# Fitting a helical minibinder to an actinomycete protein

How do you cover an oily patch of protein surface without stranding the polar groups in and around it? That is the problem posed by this target, an unannotated protein from Actinomycetes. Its site mixes aromatic and aliphatic side chains with acids, threonines and glycine-containing loops. Burying nonpolar surface is generally favorable, but a polar group that loses its water usually needs a new partner.

The target sequence, which may be one domain of the protein: MRRAAFTRLLAIAAPVPASMLATEVGLTEGQVEAELGRLAASGAISRDDSGAVVAAGGLAVTPARHRLLLGGHGYWTWCAFDGIGIPAALELDAVLDTRCPACGAGLRITITAGNPPAGSPVVGWLPGGPCTNVQDDFCPEANLFCTEAHRATWRQTAGDPPGTAATLYALAETGRQVWADLT

The starting binder, 71 residues long: RRRRLRRLRRRASRTLRSIRRRIPRNPAGERLLRYLEHLFDIIENSDDEDEIERAYYIFMFTVMMYEILYN

Modelled complex:
């Protein structure tokens, strides 16, 4: 189910009806509704009011903080990491548009065949605090910053939360491992 | 400082043992496990406290994302 939901979101770049997933995986709509309910409760997917899947595996088709152009289609991501990691795992060209929380500047990251720019000064933040729900407890802090200096200033202003800085290269490497199979 | 590193190492060790049992035995799962074991080696064996902390958070993040995507 998770792989099917993610793959359909990639293919159509629009909300995926539960009936489409039922047909694809050979389950009844009742069985699919039960599985989608479980996945939504765990934070693996998001659904709209009609029950269609609008986000899976960090990839969204409804507006969020990070805009991802991937494979000729427009998406959003839950956190900035997803916008680096998903193209890395897929080995696809992408453009990630986000914003540095320290200074408010727009950041555009051009990804070529899954690779972020070499030598970029851009730094990401990986939150280390308690996480019950990734979208609520992790993604709001999981941003990119213009430079290490901006990341450090943000951390100080935010009350010195736990976590670590990560290079675009490290985020891409982690993404290749995490999204490799979607099983 | 030393108390913090011991806590990080113990948590990473428990986490690795747990996820090793859950990662499927296929090429993607083997690559993920090798990546996690590489990070764990840094956590256990580096002389640089900052390098240990970075590896720890990347390790824990990788595990968290795996569980969200596949559990």

The binder meets the target mainly through its third helix, with support from its second. All structures and binding effects described here come from computation, with no experimental measurement behind them. Each variant is built on the best design so far and compared with it.

## Tyr57Asn/Ile68Met

The pair Tyr57Asn/Ile68Met, both in the third helix, is predicted to be harmful and is not kept. The binder's Tyr57 lies against target Gly128, Gly163 and Thr164, whereas asparagine reaches only Thr164. At position 68, methionine touches target Val134 just as isoleucine does. Losing the ring's coverage is the more visible cost, although this variant cannot separate the two mutations.

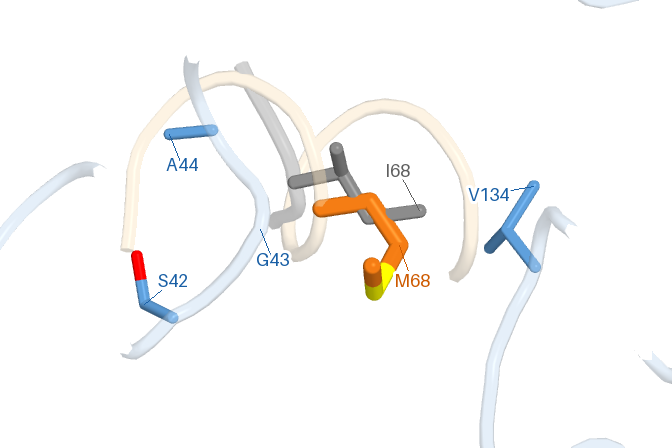
Ile68Met, with the old side chain in gray, the new one in orange, and target Ser42, Gly43, Ala44 and Val134 in blue. Only one of the repeated predictions is pictured each time, with dashes for its possible hydrogen bonds; a bond that most other predictions lack is treated as absent in the text.

## Tyr57Ser

Tyr57Ser, made alone, underperforms the starting design in silico. Serine keeps target Thr164 but loses both glycines, and a new contact between binder Met65 and target Phe81 does not compensate. Glycine leaves its backbone open to a flat ring, which may explain why both variants with a small polar residue here fall short. Tyr57 stays.

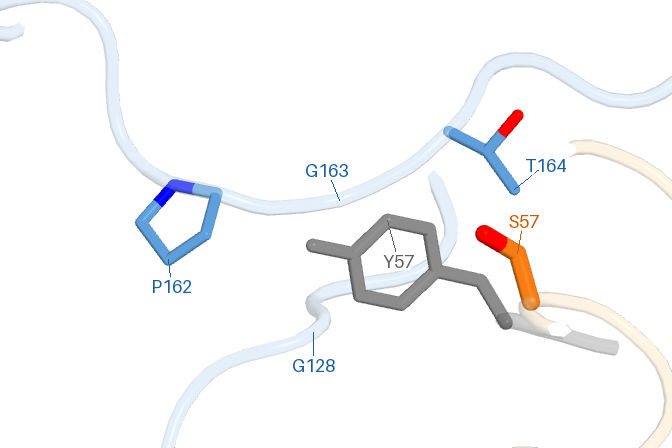
Tyr57Ser beside target Gly128, Pro162, Gly163 and Thr164.

## Met65Tyr

Met65Tyr, further along the third helix, is predicted to be helpful. Methionine rests on target Val178 and Trp179. Tyrosine keeps both, adds target Phe81 and Val134, and forms a hydrogen bond to target Asp82. It seems to suit an acid set among hydrophobic residues, offering a ring to the nonpolar walls and a hydroxyl to the carboxylate. The mutation is carried forward.

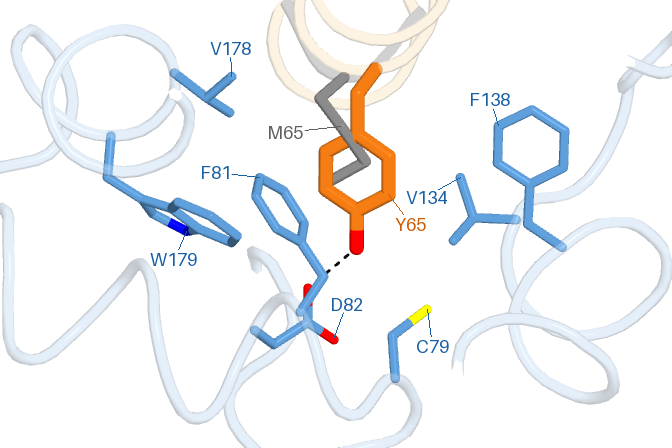
Met65Tyr among target Phe81, Asp82, Val134, Val178 and Trp179.

## Leu32Ala/Phe61Ile

In silico, Leu32Ala/Phe61Ile underperforms the best design so far. In the second helix, Leu32 leans on target Gln177, which alanine hardly reaches. In the third, isoleucine keeps Phe61's contacts with target Leu126 and Phe138 but gives up Phe81 and Pro127. Binder Thr62 also parts from target Thr174. Both mutations remove nonpolar bulk, so either could be responsible, and the pair is dropped.

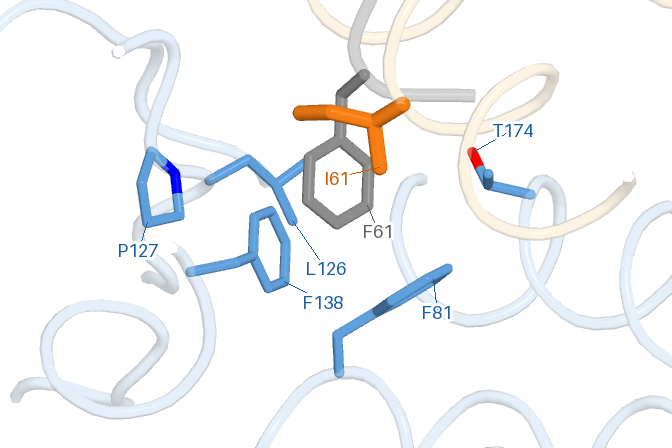
Phe61Ile with target Phe81, Leu126, Pro127, Phe138 and Thr174.

## Tyr35Ile

Tyr35Ile, in the second helix, is predicted to be very harmful. Tyrosine lies across target Thr174 and Gln177 and hydrogen bonds to the threonine, while isoleucine retains only Gln177. Nearby, binder Asn26 and Ala28 lose target Asp181, and binder Leu32 loses Gln177. A shorter, branched side chain apparently cannot seat this part of the binder as the ring does. The mutation is discarded.

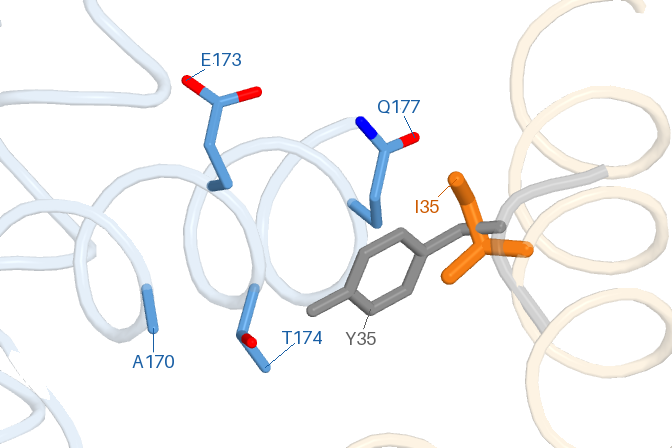
Tyr35Ile facing target Ala170, Glu173, Thr174 and Gln177.

## Arg31Ile

Arg31Ile, also in the second helix, underperforms in silico and is set aside. Arginine only grazes target Gln177 and Ala180, and isoleucine grazes Gln177 alone. Elsewhere, binder Tyr65 trades target Val178 for Cys79. These small shifts do not clearly explain the result.

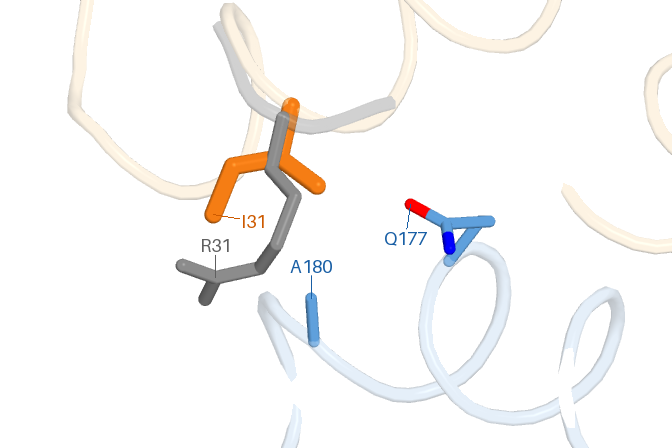
Arg31Ile near target Gln177 and Ala180.

## Tyr65His/Tyr66Lys

The double mutation Tyr65His/Tyr66Lys is predicted to be severely harmful. Beforehand, binder Tyr65 sits among target Phe81, Val134, Val178 and Trp179 and bonds to Asp82, while binder Tyr66 merely brushes Val178. Afterward, the binder cannot be placed reliably, so there are no trustworthy new contacts to read. Position 65 has more to lose and is the likelier cause, but it is not isolated here. Both tyrosines remain.

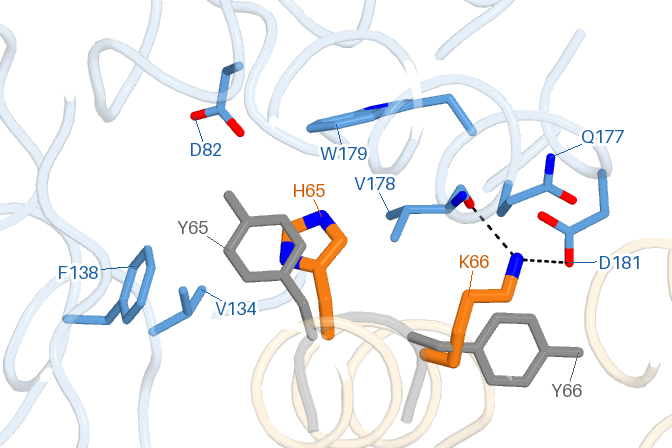
Tyr65His/Tyr66Lys with target Asp82, Val134, Val178, Trp179 and Asp181.

## Phe61Ile

On its own, Phe61Ile is predicted to be harmless, with no real gain either. Isoleucine again holds target Leu126 and Phe138 while losing Phe81 and Pro127, and binder Thr62 again leaves target Thr174. A smaller hydrophobic residue seems sufficient here. This points to Leu32Ala, alone or in combination, as the source of the earlier pair's decline. The best design so far keeps Phe61.

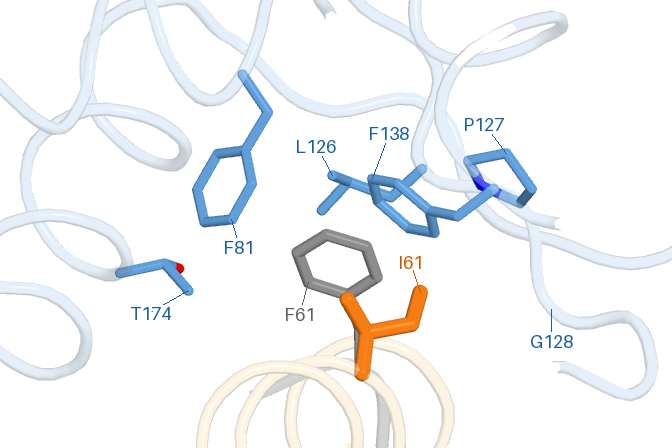
Phe61Ile against target Phe81, Leu126, Pro127, Gly128 and Phe138.

## Tyr65Asn

Tyr65Asn underperforms by a wide margin in silico and is rejected. No dependable binding arrangement emerges, so the explanation must be inferred from the old contacts. Asparagine can form hydrogen bonds, but it is probably too short and polar to fill the space between target Phe81, Val134, Val178 and Trp179 while reaching Asp82.

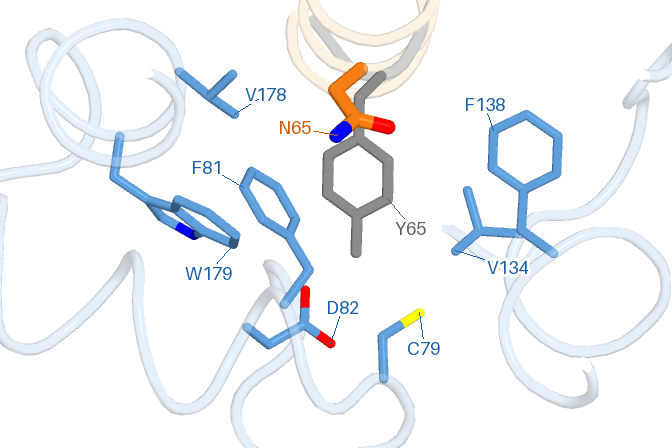
Tyr65Asn laid onto the earlier design's pose, with target Phe81, Asp82, Val134, Val178 and Trp179.

## Ile68Phe

Ile68Phe, near the end of the third helix, outperforms the best design so far in silico. Isoleucine engages only target Val134, whereas phenylalanine also reaches Gly43, Trp78 and Asn133. Binder Tyr65 gains target Cys79, although binder Leu32 slips off target Gln177. The broad ring likely covers surface that isoleucine leaves unused, including an aromatic partner. Phe68 joins Tyr65 in the design.

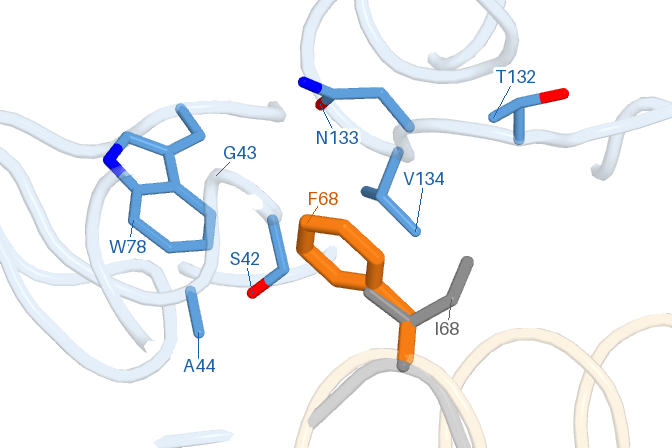
Ile68Phe amid target Gly43, Ala44, Trp78, Asn133 and Val134.

## Arg54His

The third-helix mutation Arg54His is predicted to be harmless but no improvement, and it is not adopted. Arginine scarcely meets target Thr164, while histidine hydrogen bonds both to it and to the backbone of target Ala165. New hydrogen bonds need not bring a net gain, perhaps because they replace similar bonds to water.

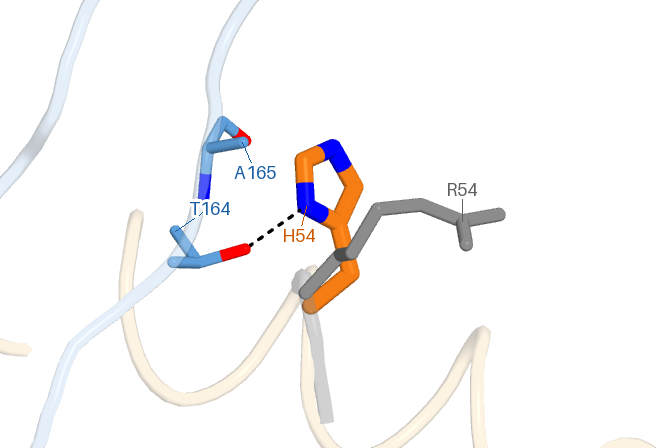
Arg54His next to target Thr164 and Ala165.

## Tyr35Phe/Tyr70Asn

Together, Tyr35Phe/Tyr70Asn are predicted to be helpful, and both are carried forward. Phe35 loses the hydrogen bond to target Thr174 but still covers Glu173, Thr174 and Gln177. Set beside Tyr35Ile, this suggests that the ring matters more than the hydroxyl.

At the end of the third helix, Tyr70 rests on target Asp181 and Leu182 and bonds to their backbone and that of Val178; asparagine makes only glancing contact. Meanwhile, binder Tyr66 settles onto target Val178 and hydrogen bonds to Asp181, and binder Phe61 gains target Thr174. Binder Ala28, Thr62 and Leu69 lose links to target Asp181, Thr174 and Arg2, respectively. The gain may come from this resettling, but neither mutation can be credited alone.

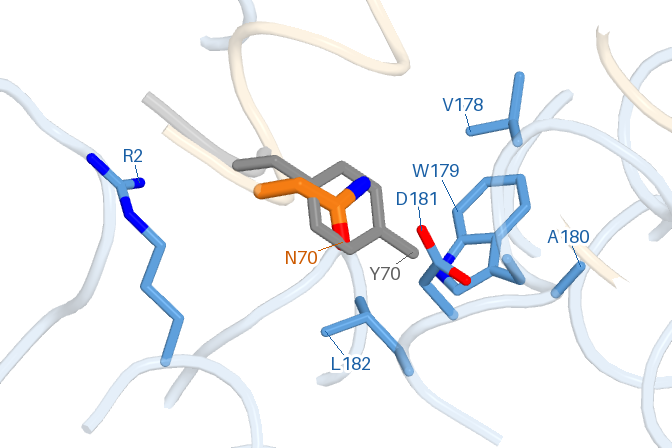
Tyr70Asn beside target Arg2, Val178, Asp181 and Leu182.

## Tyr65Arg

With Tyr65Arg, the design underperforms badly in silico. Arginine forms a salt bridge with target Asp82 and keeps Phe81, Val134 and Val178, but loses Cys79, Phe138 and Trp179. Binder Phe61, Tyr66 and Phe68 also lose some packing. Pairing with the acid probably cannot repay the cost of removing the ring and putting a charge in hydrophobic surroundings. Tyr65 is retained.

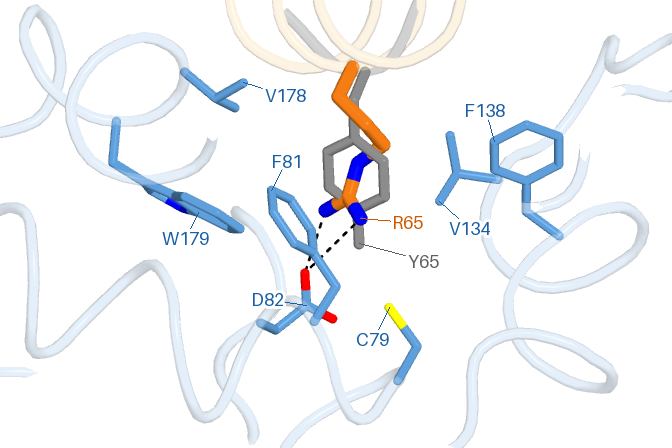
Tyr65Arg among target Cys79, Phe81, Asp82, Phe138 and Trp179.

## Phe35Tyr/Tyr65Met

Phe35Tyr/Tyr65Met, which restores two starting residues, is predicted to be very harmful and is not kept. Tyr35 regains its hydrogen bond to target Thr174. Met65 touches target Phe81, Val134, Val178 and Trp179, but loses Cys79, Phe138 and the bond to Asp82. Packing also thins at binder Tyr57, Phe61 and Tyr66. The earlier single mutation Met65Tyr makes position 65 the likelier cause, though position 35 may contribute.

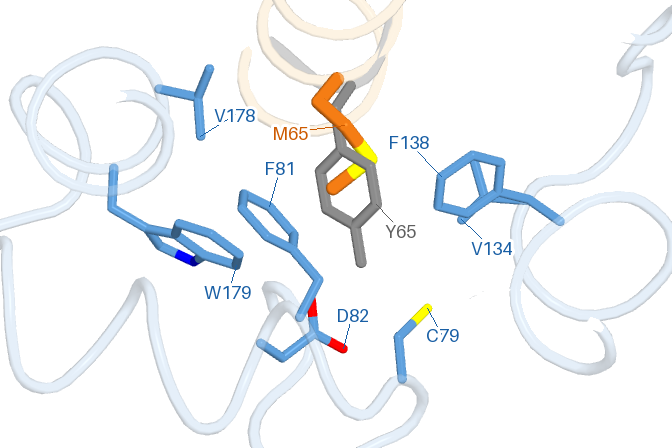
Tyr65Met with target Cys79, Phe81, Asp82, Val134 and Phe138.

## Leu69His

Leu69His, late in the third helix, underperforms in silico. Leucine nestles against target Gly57, Val178, Trp179 and Leu182. Histidine keeps only Gly57 and picks up target Trp78, which binder Phe68 loses; binder Tyr66 also loses packing against target Asp181. A polar ring seems a poor match for this hydrophobic spot, and Leu69 stays.

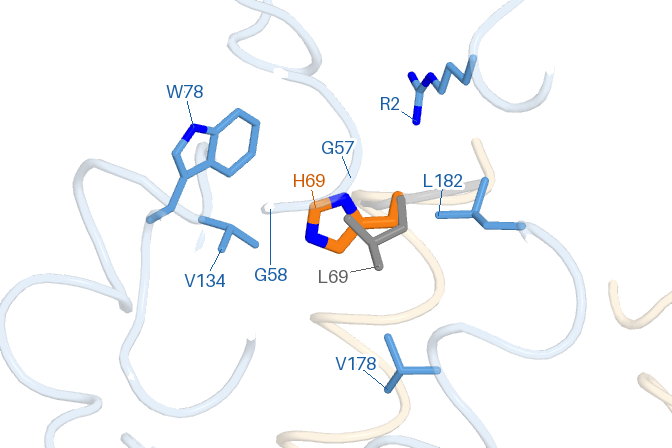
Leu69His near target Gly57, Trp78, Val178 and Leu182.

## The final design and what the target asks of a binder

The best design overall carries Tyr35Phe/Met65Tyr/Ile68Phe/Tyr70Asn. It far outperforms the start in silico, and its interface is predicted with confidence.

Its sequence is: RRRRLRRLRRRASRTLRSIRRRIPRNPAGERLLRFLEHLFDIIENSDDEDEIERAYYIFMFTVMYYEFLNN

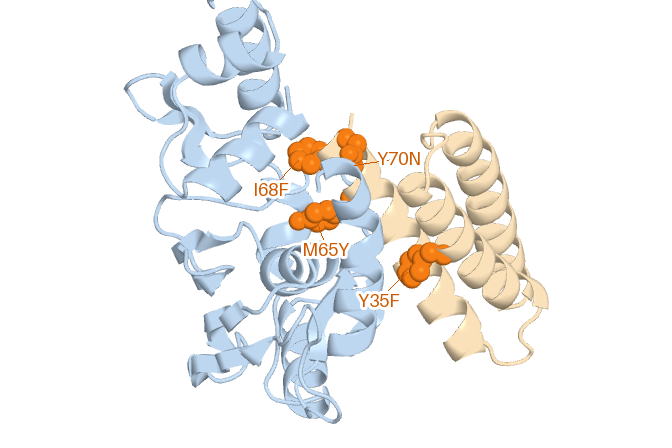
The final complex, with the target in pale blue, the binder in pale orange, and side chains that differ from the start as orange spheres.

The predictions favor an aromatic, hydrophobic binder face centered on Tyr65, whose ring fills a nonpolar pocket while its hydroxyl meets target Asp82. Beside it, they favor phenylalanine at 68, reaching target Trp78, and leucine at 69, against target Val178, Trp179 and Leu182. Rings are also preferred at binder position 35, over target Thr174 and Gln177, and at 57, over target Gly128 and Gly163. Position 61 accepts either phenylalanine or isoleucine, and asparagine serves at 70, at least alongside Phe35.

The predictions disfavor methionine, asparagine or arginine at binder position 65, small polar residues at 57, histidine at 69, isoleucine at 31 or 35, and probably alanine at 32. Above all, they favor keeping the nonpolar surface well covered, with polar bonds that come in addition to that packing and do not displace it.